User: Which surface of this flowering-plant protein phosphatase does my nanobody cover?

Target: MFNSNQALHVANIGDSGFIVIRNGAVYDKSSPGSHKFNYPCRIKRGDDPSKFVVVYRIDLDDGDVIVTATDGLFDNLYNREIASVVFKSLQANLKPEEIAAVLAVRAQEVGKSETGWSPFADAVQAAGYVGYTGGKLDDVTVIVSLVQKFSK

Starting nanobody: QVQLQESGGGLVQAGGSLRLSCAASGTVSDSDLSGWYRQAPGKERELVAGIISEEVYFYADSVKGRFTISRDNAKNTVYLQMNSLKPEDTAVYYCAVLEIFAPSDSEDSTYWGQGTQVTVSS

Here is the predicted structure of the unmutated complex.
């Protein structure tokens, strides 16, 4: 649950990541200050900030969806695909845990494939392995959180 | 495009069973979400059960243990076996196919049947 007047504070450690989805699209981070670090506020109110690897502050709206996952998701599904699946799943009235299962199944299918496009294949090609295709088979952990505002 | 036809609805006494069928015309991928929704008078349409790739199954809490969704790919048909029916299960039941992984326009990716009435008498 999130207070409508507060932002999400994220400490990102290791190989996990997140995206925020708004209206079926990945939420644009910011054009003039495309910096992802939290500014200014909650570091002083959080736990020991010297232990955080990377800290983000993200202003949330009612109906935003946060997808938190290990690289097993993000290596296999593009952010736009994740946003599309979340949007369609919400229209189908799936609950957050069911959406997480859908994303995990798809990520595993792509991860088993030796053909097709993936973020992992893009990275491998960018590293010089031209023509590389397919996904990256890996453990997949996905958490889906739906932002709700409460009336007072 | 996919066209869906439900069958198997009707009147049944409480405690009884029904099996709904949803025959699809056109191509339905194993990766599509095939589901059953229901809408009682004055209520919103709700997901009752869904299936993807015979690996992921969804059930509304109100039907867990009583309803079973299954697919016969050879017949291009999805079934909902409804056991231990209660008057609260009375609704129009809709079959749906959602192409949730398709690269096309997401808002055109859902196909619905016309609905079949299920009435459970006490």
């Amino acid at each position: 649950m999130f207070n409508s007047n507060q932002a999400l504070h994220v400490a990102n450690i290791g190989d996990s990541g997140f995206i925020v989805i708004r209206n079926g699209a990945v939420y644009d981070k910011s054009s003039p200050g495309s910096h992802k670090f939290n500014y200014p506020c909650r570091i002083k109110r959080g736990d020991d900030p010297s232990k955080f690897v990377v800290v983000y502050r993200i202003d949330l709206d009612d109906g935003d969806v946060i997808v938190t996952a290990t690289d097993g998701l993000f290596d296999n599904l593009y952010n736009r695909e994740i946003a599309s699946v979340v949007f369609k799943s919400l229209q189908a009235n799936l609950k957050p845990e069911e959406i997480a299962a859908v994303l995990a199944v798809r990520a595993q299918e792509v991860g088993k494939s030796e053909t097709g496009w993936s973020p992992f294949a893009d990275a491998v090609q960018a590293a010089g392995y031209v023509g590389y295709t397919g996904g990256k088979l890996d453990d997949v952990t996905v958490i889906v959180s739906l932002v709700q505002k409460f009336s007072k | 495009q996919v066209q869906l036809q439900e069958s198997g609805g009707g009147l049944v006494q409480a405690g009884g069973s029904l099996r709904l069928s949803c025959a699809a015309s056109g191509t339905v991928s194993d990766s599509d979400l095939s589901g059953w929704y229901r809408q009682a008078p004055g209520k919103e349409r709700e997901l009752v059960a869904g299936i993807i790739s015979e690996e992921v199954y969804f059930y509304a809490d109100s039907v867990k243990g009583r309803f079973t969704i299954s697919r016969d790919n050879a017949k291009n048909t999805v079934y909902l076996q409804m056991n231990s029916l209660k008057p609260e299960d009375t609704a129009v039941y809709y079959c749906a196919v959602l192409e949730i992984f398709a690269p096309s326009d997401s808002e055109d990716s859902t196909y619905w049947g016309q609905g079949t009435q299920v009435t459970v008498s006490s």

Expert: It covers two helices and their connecting loop, where the target's nonpolar V85, A92, L94, V102 and V105 lie among charged K88, E98, R106 and E109. Numbering is sequential along each chain, without an antibody scheme, and residues belong to the nanobody unless assigned to the target. The structures are models, so every contact and binding effect is a prediction rather than a measurement.

User: What happens with V56→P and S109→V?

Expert: V56 in CDR2 rests on target V105, and S109 in CDR3 on target K88. This candidate is predicted to bind more weakly, so the starting design stays. It has no reliable modeled pose, and neither replacement can be blamed alone.

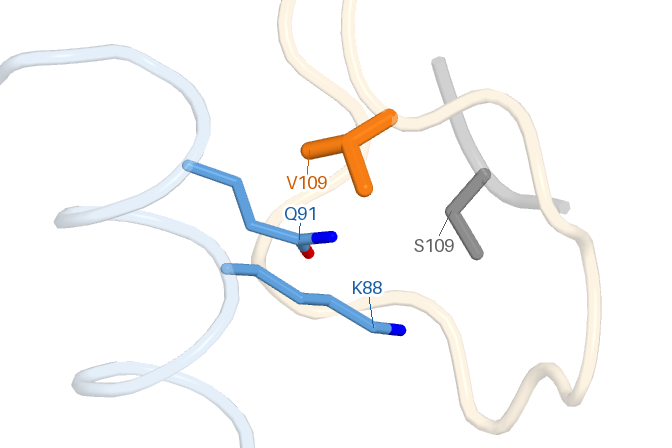
S109→V near target K88 and Q91, with the old side chain gray, the new one orange and target residues blue. Dashes in these pictures mark polar contacts in a single prediction; the text goes by what most predictions agree on, which may be fewer bonds.

User: And S31→D with T110→Q?

Expert: S31 in CDR1 grazes target E109, while T110 in CDR3 has no consistent partner. Predicted affinity rises, making this the best design so far. D31 forms a salt bridge with target R106, and Q110 brushes target Q91 and A92. The bridge may outweigh repulsion from nearby target E109, though either replacement could contribute.

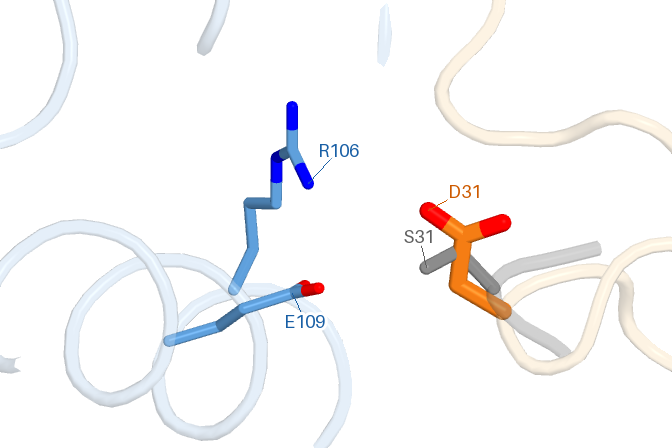
S31→D beside target R106 and E109.

User: Building on that, what about F58→L and F101→E?

Expert: F58 in CDR2 lies against target A101 and V102, and F101 in CDR3 against target V85, V102 and R106. The pair gives a large predicted loss and is dropped. No dependable pose emerges, but removing two rings and placing a charge near valines plausibly weakens nonpolar packing.

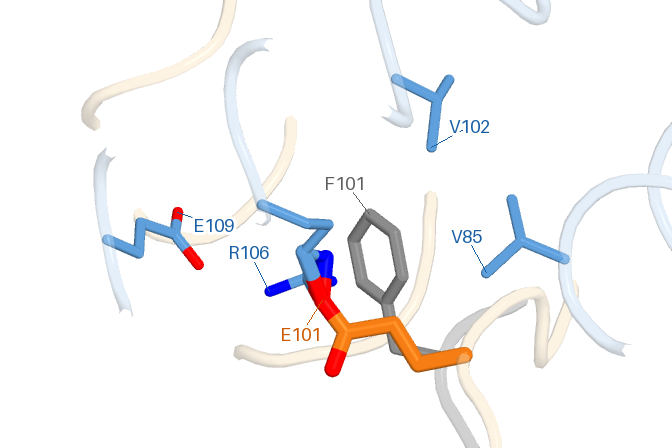
F101→E among target V85, V102, R106 and E109.

User: How does L33→W fare?

Expert: L33 in CDR1 just reaches target L94. The replacement is computed to be strongly unfavorable, so leucine stays. The nanobody's placement becomes uncertain; tryptophan may be too bulky here.

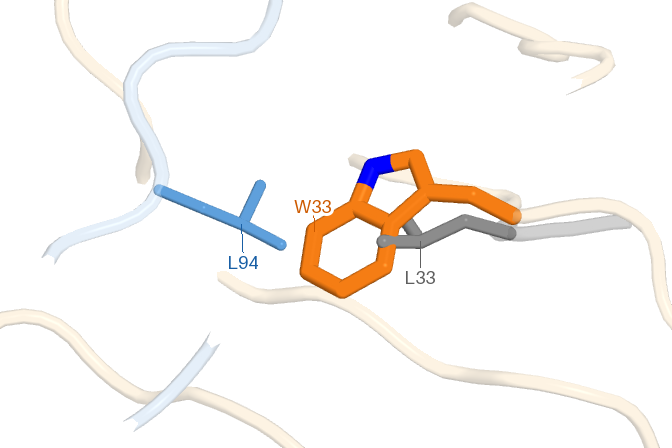
L33→W beside target L94.

User: What does F58→Y do?

Expert: The F58 ring sits on target A101 and V102. Predicted affinity falls sharply, and phenylalanine is kept. There is no trustworthy pose to inspect, but tyrosine adds only a hydroxyl, which may crowd the site or be buried without a partner.

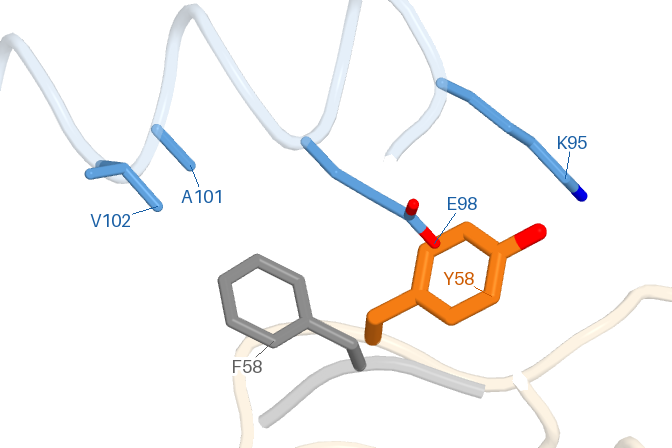
F58→Y laid onto the earlier design's pose, with target K95, E98, A101 and V102.

User: And I100→L?

Expert: I100 in CDR3 leans on target K88 and V102. This candidate is predicted to bind more tightly and becomes the best design so far. L100 keeps both partners, while P103 loses a backbone hydrogen bond to target K88. The contacts don't explain the improvement, though leucine's different branching may fit better.

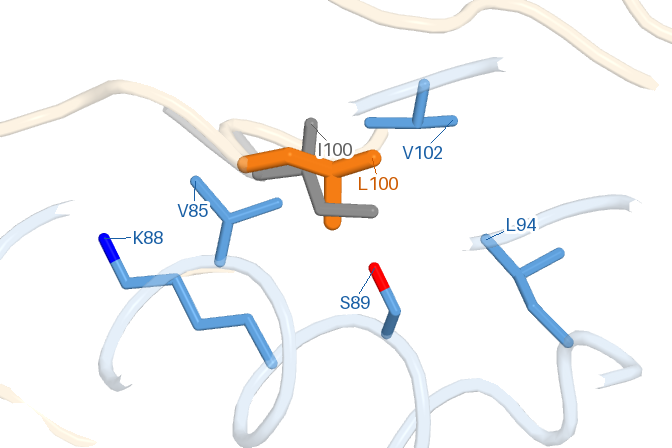
I100→L among target V85, K88, S89, L94 and V102.

User: What about V56→L?

Expert: V56 touches target V105. Predicted affinity is essentially unchanged, so valine stays. Leucine additionally reaches target A101 and V102, and framework D61 gains a salt bridge with target K95. However, framework R45 loses its backbone hydrogen bond to target N93, and E55 approaches like-charged target E109, so the shifts may cancel.

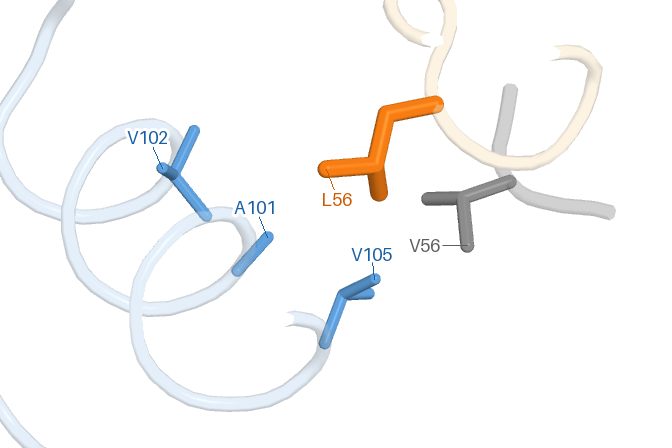
V56→L near target A101, V102 and V105.

User: And S109→N?

Expert: S109 lies against target K88. Computed binding is about the same, and serine is retained. Asparagine makes the same contact, suggesting that either small polar side chain serves.

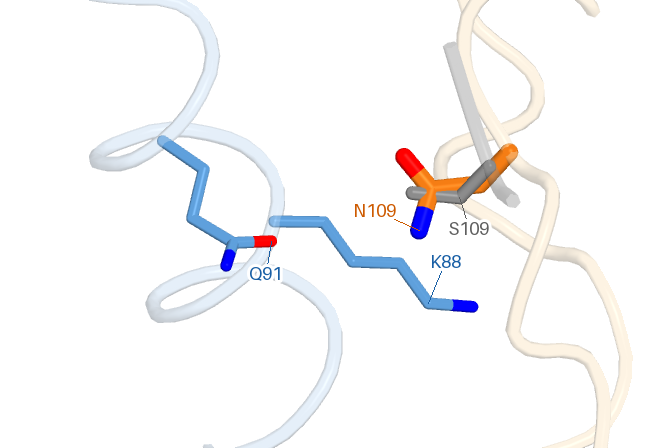
S109→N near target K88 and Q91.

User: What comes of E55→P with S109→P?

Expert: E55 in CDR2 skims target K112, and S109 meets target K88. The result is a large predicted loss, so neither is kept. The bound arrangement is unresolved. Proline restricts the backbone and removes its amide hydrogen, which could distort either loop.

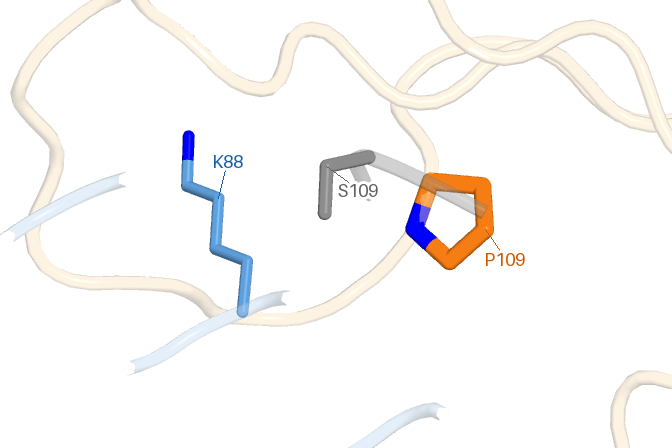
S109→P beside target K88.

User: How about L33→Y and E99→W?

Expert: L33 now lightly touches target V102, while E99 in CDR3 has a backbone hydrogen bond to target K88. This candidate is predicted to bind much more weakly and is set aside. Y33 contacts target L94 and hydrogen-bonds to target E98, but W99 only grazes target K88. D32 also replaces D31 in the bridge to target R106. The larger rings may shift the loops at a cost the new contacts cannot repay.

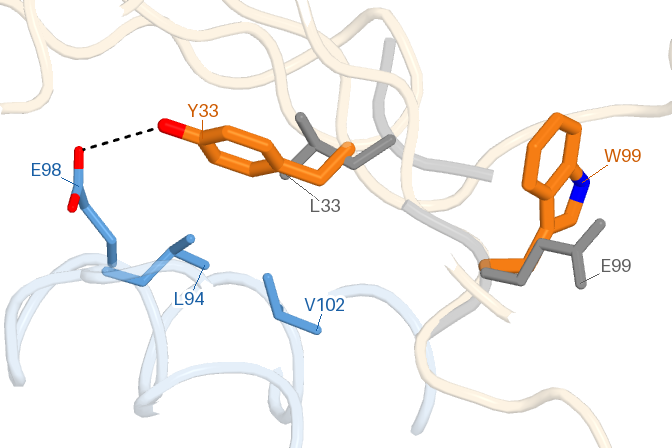
L33→Y and E99→W with target L94, E98 and V102.

User: And I52→S with S104→W?

Expert: I52 in CDR2 rests on target V105, and S104 in CDR3 has no lasting contact. Predicted affinity falls, so both original residues stay. S52 hydrogen-bonds to target E109, and W104 brushes target S84 and K88. Framework Y37 and R45 lose their hydrogen bonds to target A92 and N93, which may explain part of the decline.

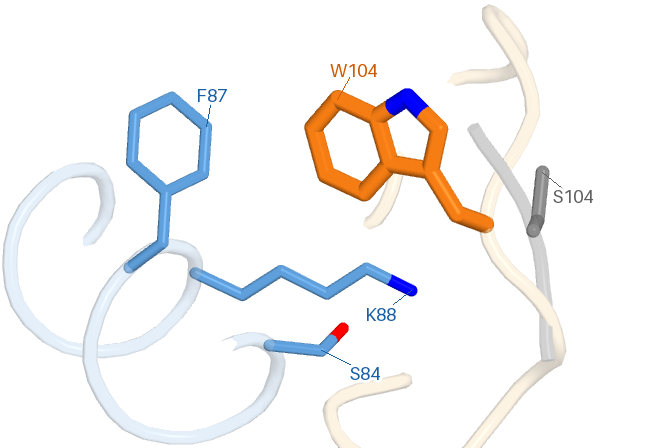
S104→W near target S84, F87 and K88.

User: What happens with D31→W and L100→Y?

Expert: D31 pairs with target R106 near target E109, and L100 contacts target K88 and V102. The combination is computed to be strongly unfavorable and is discarded. W31 lies on target E109, while Y100 adds contact with target V85 and hydrogen bonds to target K88 and S89. Those additions may not offset losing the salt bridge, F101's contact with target V102 and A102's backbone hydrogen bond to target K88.

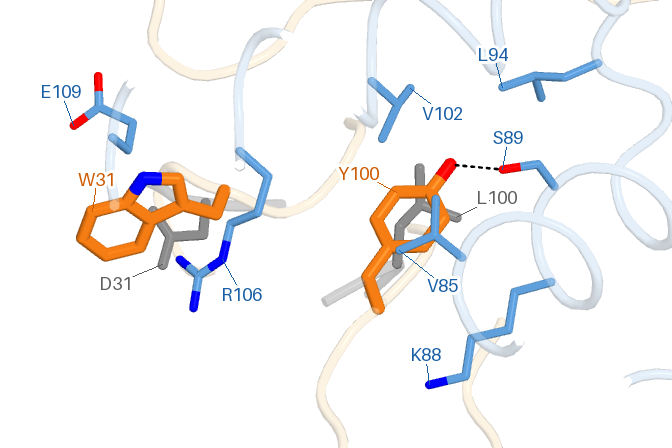
L100→Y and D31→W with target V85, K88, S89, L94, V102, R106 and E109.

User: What about L100→M and F101→S?

Expert: L100 meets target K88 and V102, and F101 spans target V85, V102 and R106. Predicted affinity falls steeply, and neither is adopted. M100 keeps leucine's partners, whereas S101 only skims target K88 and R106. The missing ring is the likelier cause, although the pair doesn't isolate it.

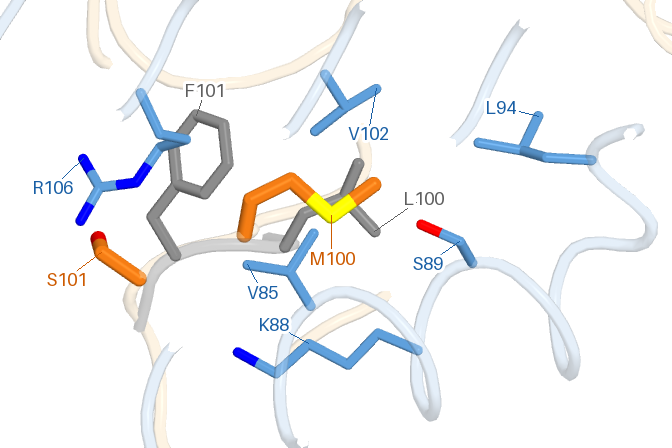
L100→M and F101→S among target V85, K88, S89, L94, V102 and R106.

User: And F101→P with A102→G?

Expert: F101 covers target V85, V102 and R106, and neighboring A102 makes a backbone hydrogen bond to target K88. A large predicted loss leaves the best design so far unchanged. No convincing pose is found; losing the ring and altering backbone flexibility could both unsettle CDR3.

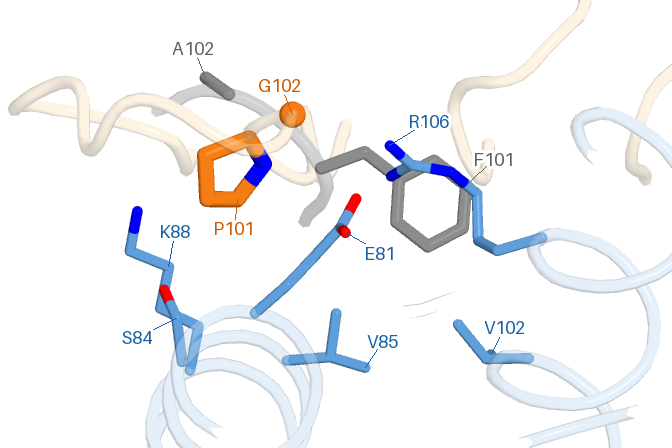
F101→P and A102→G near target E81, S84, V85, K88, V102 and R106.

User: How do S53→F and L98→I fare?

Expert: S53 in CDR2 initially hydrogen-bonds to target E109 but by now has no stable partner, and L98 in CDR3 touches target A92. Together they bring a predicted gain, giving a new best design so far. F53 spreads over target V102, V105 and E109, while I98 still touches target A92. L33 and F58 also settle against target L94, and D31 is no longer close to target E109. Covering the valines plausibly helps, though I98 may contribute.

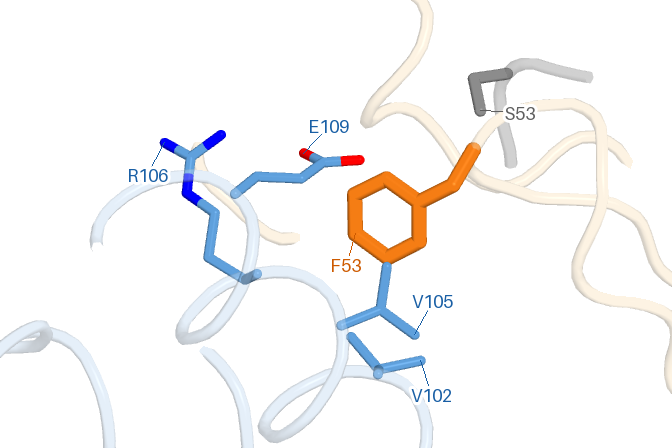
S53→F with target V102, V105, R106 and E109.

User: What does F53→L do?

Expert: F53 lies across target V102, V105 and E109. With leucine, the nanobody is predicted to bind more weakly, so phenylalanine stays. L53 reaches only target V105, and D31 again sits near target E109. Since I98 is unchanged, this suggests that the ring's broader reach matters.

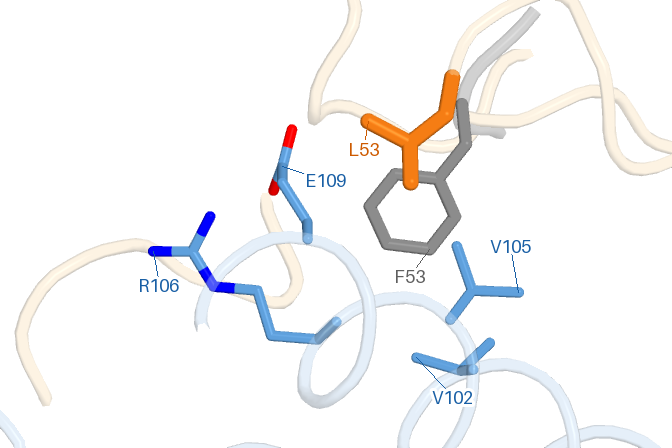
F53→L with target V102, V105, R106 and E109.

User: Which design is best overall, and what does this target want?

Expert: The best carries S31→D, S53→F, L98→I, I100→L and T110→Q, and is predicted to bind much more tightly than the start, with a confidently modeled interface.

Its sequence: QVQLQESGGGLVQAGGSLRLSCAASGTVSDDDLSGWYRQAPGKERELVAGIIFEEVYFYADSVKGRFTISRDNAKNTVYLQMNSLKPEDTAVYYCAVIELFAPSDSEDSQYWGQGTQVTVSS

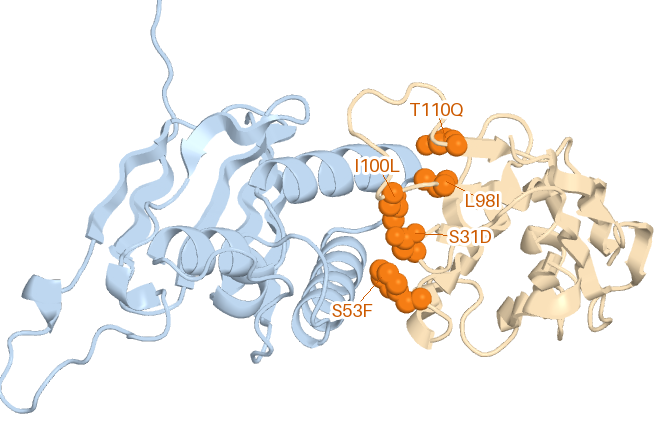
The whole final complex, with the target pale blue, the nanobody pale orange and side chains that differ from the start as orange spheres.

The predictions favor nonpolar coverage centered on target V102: phenylalanines at nanobody positions 53, 58 and 101, with aliphatic I52 and L100 alongside. L33 and I98 cover target L94 and A92. Around this core, the favored design pairs acidic D31 and D61 with target R106 and K95, and keeps hydrogen bonds from Y37, R45 and A102 to target A92, N93 and K88. Serine or asparagine suits position 109.

They disfavor large aromatics at 33, a hydroxyl on the ring at 58 and leucine in place of F53. Less certainly, because the evidence comes from paired replacements, they also argue against removing the ring at 101 or adding prolines to the contacting loops. Extra contacts alone do not ensure a predicted gain, especially when they displace existing ones.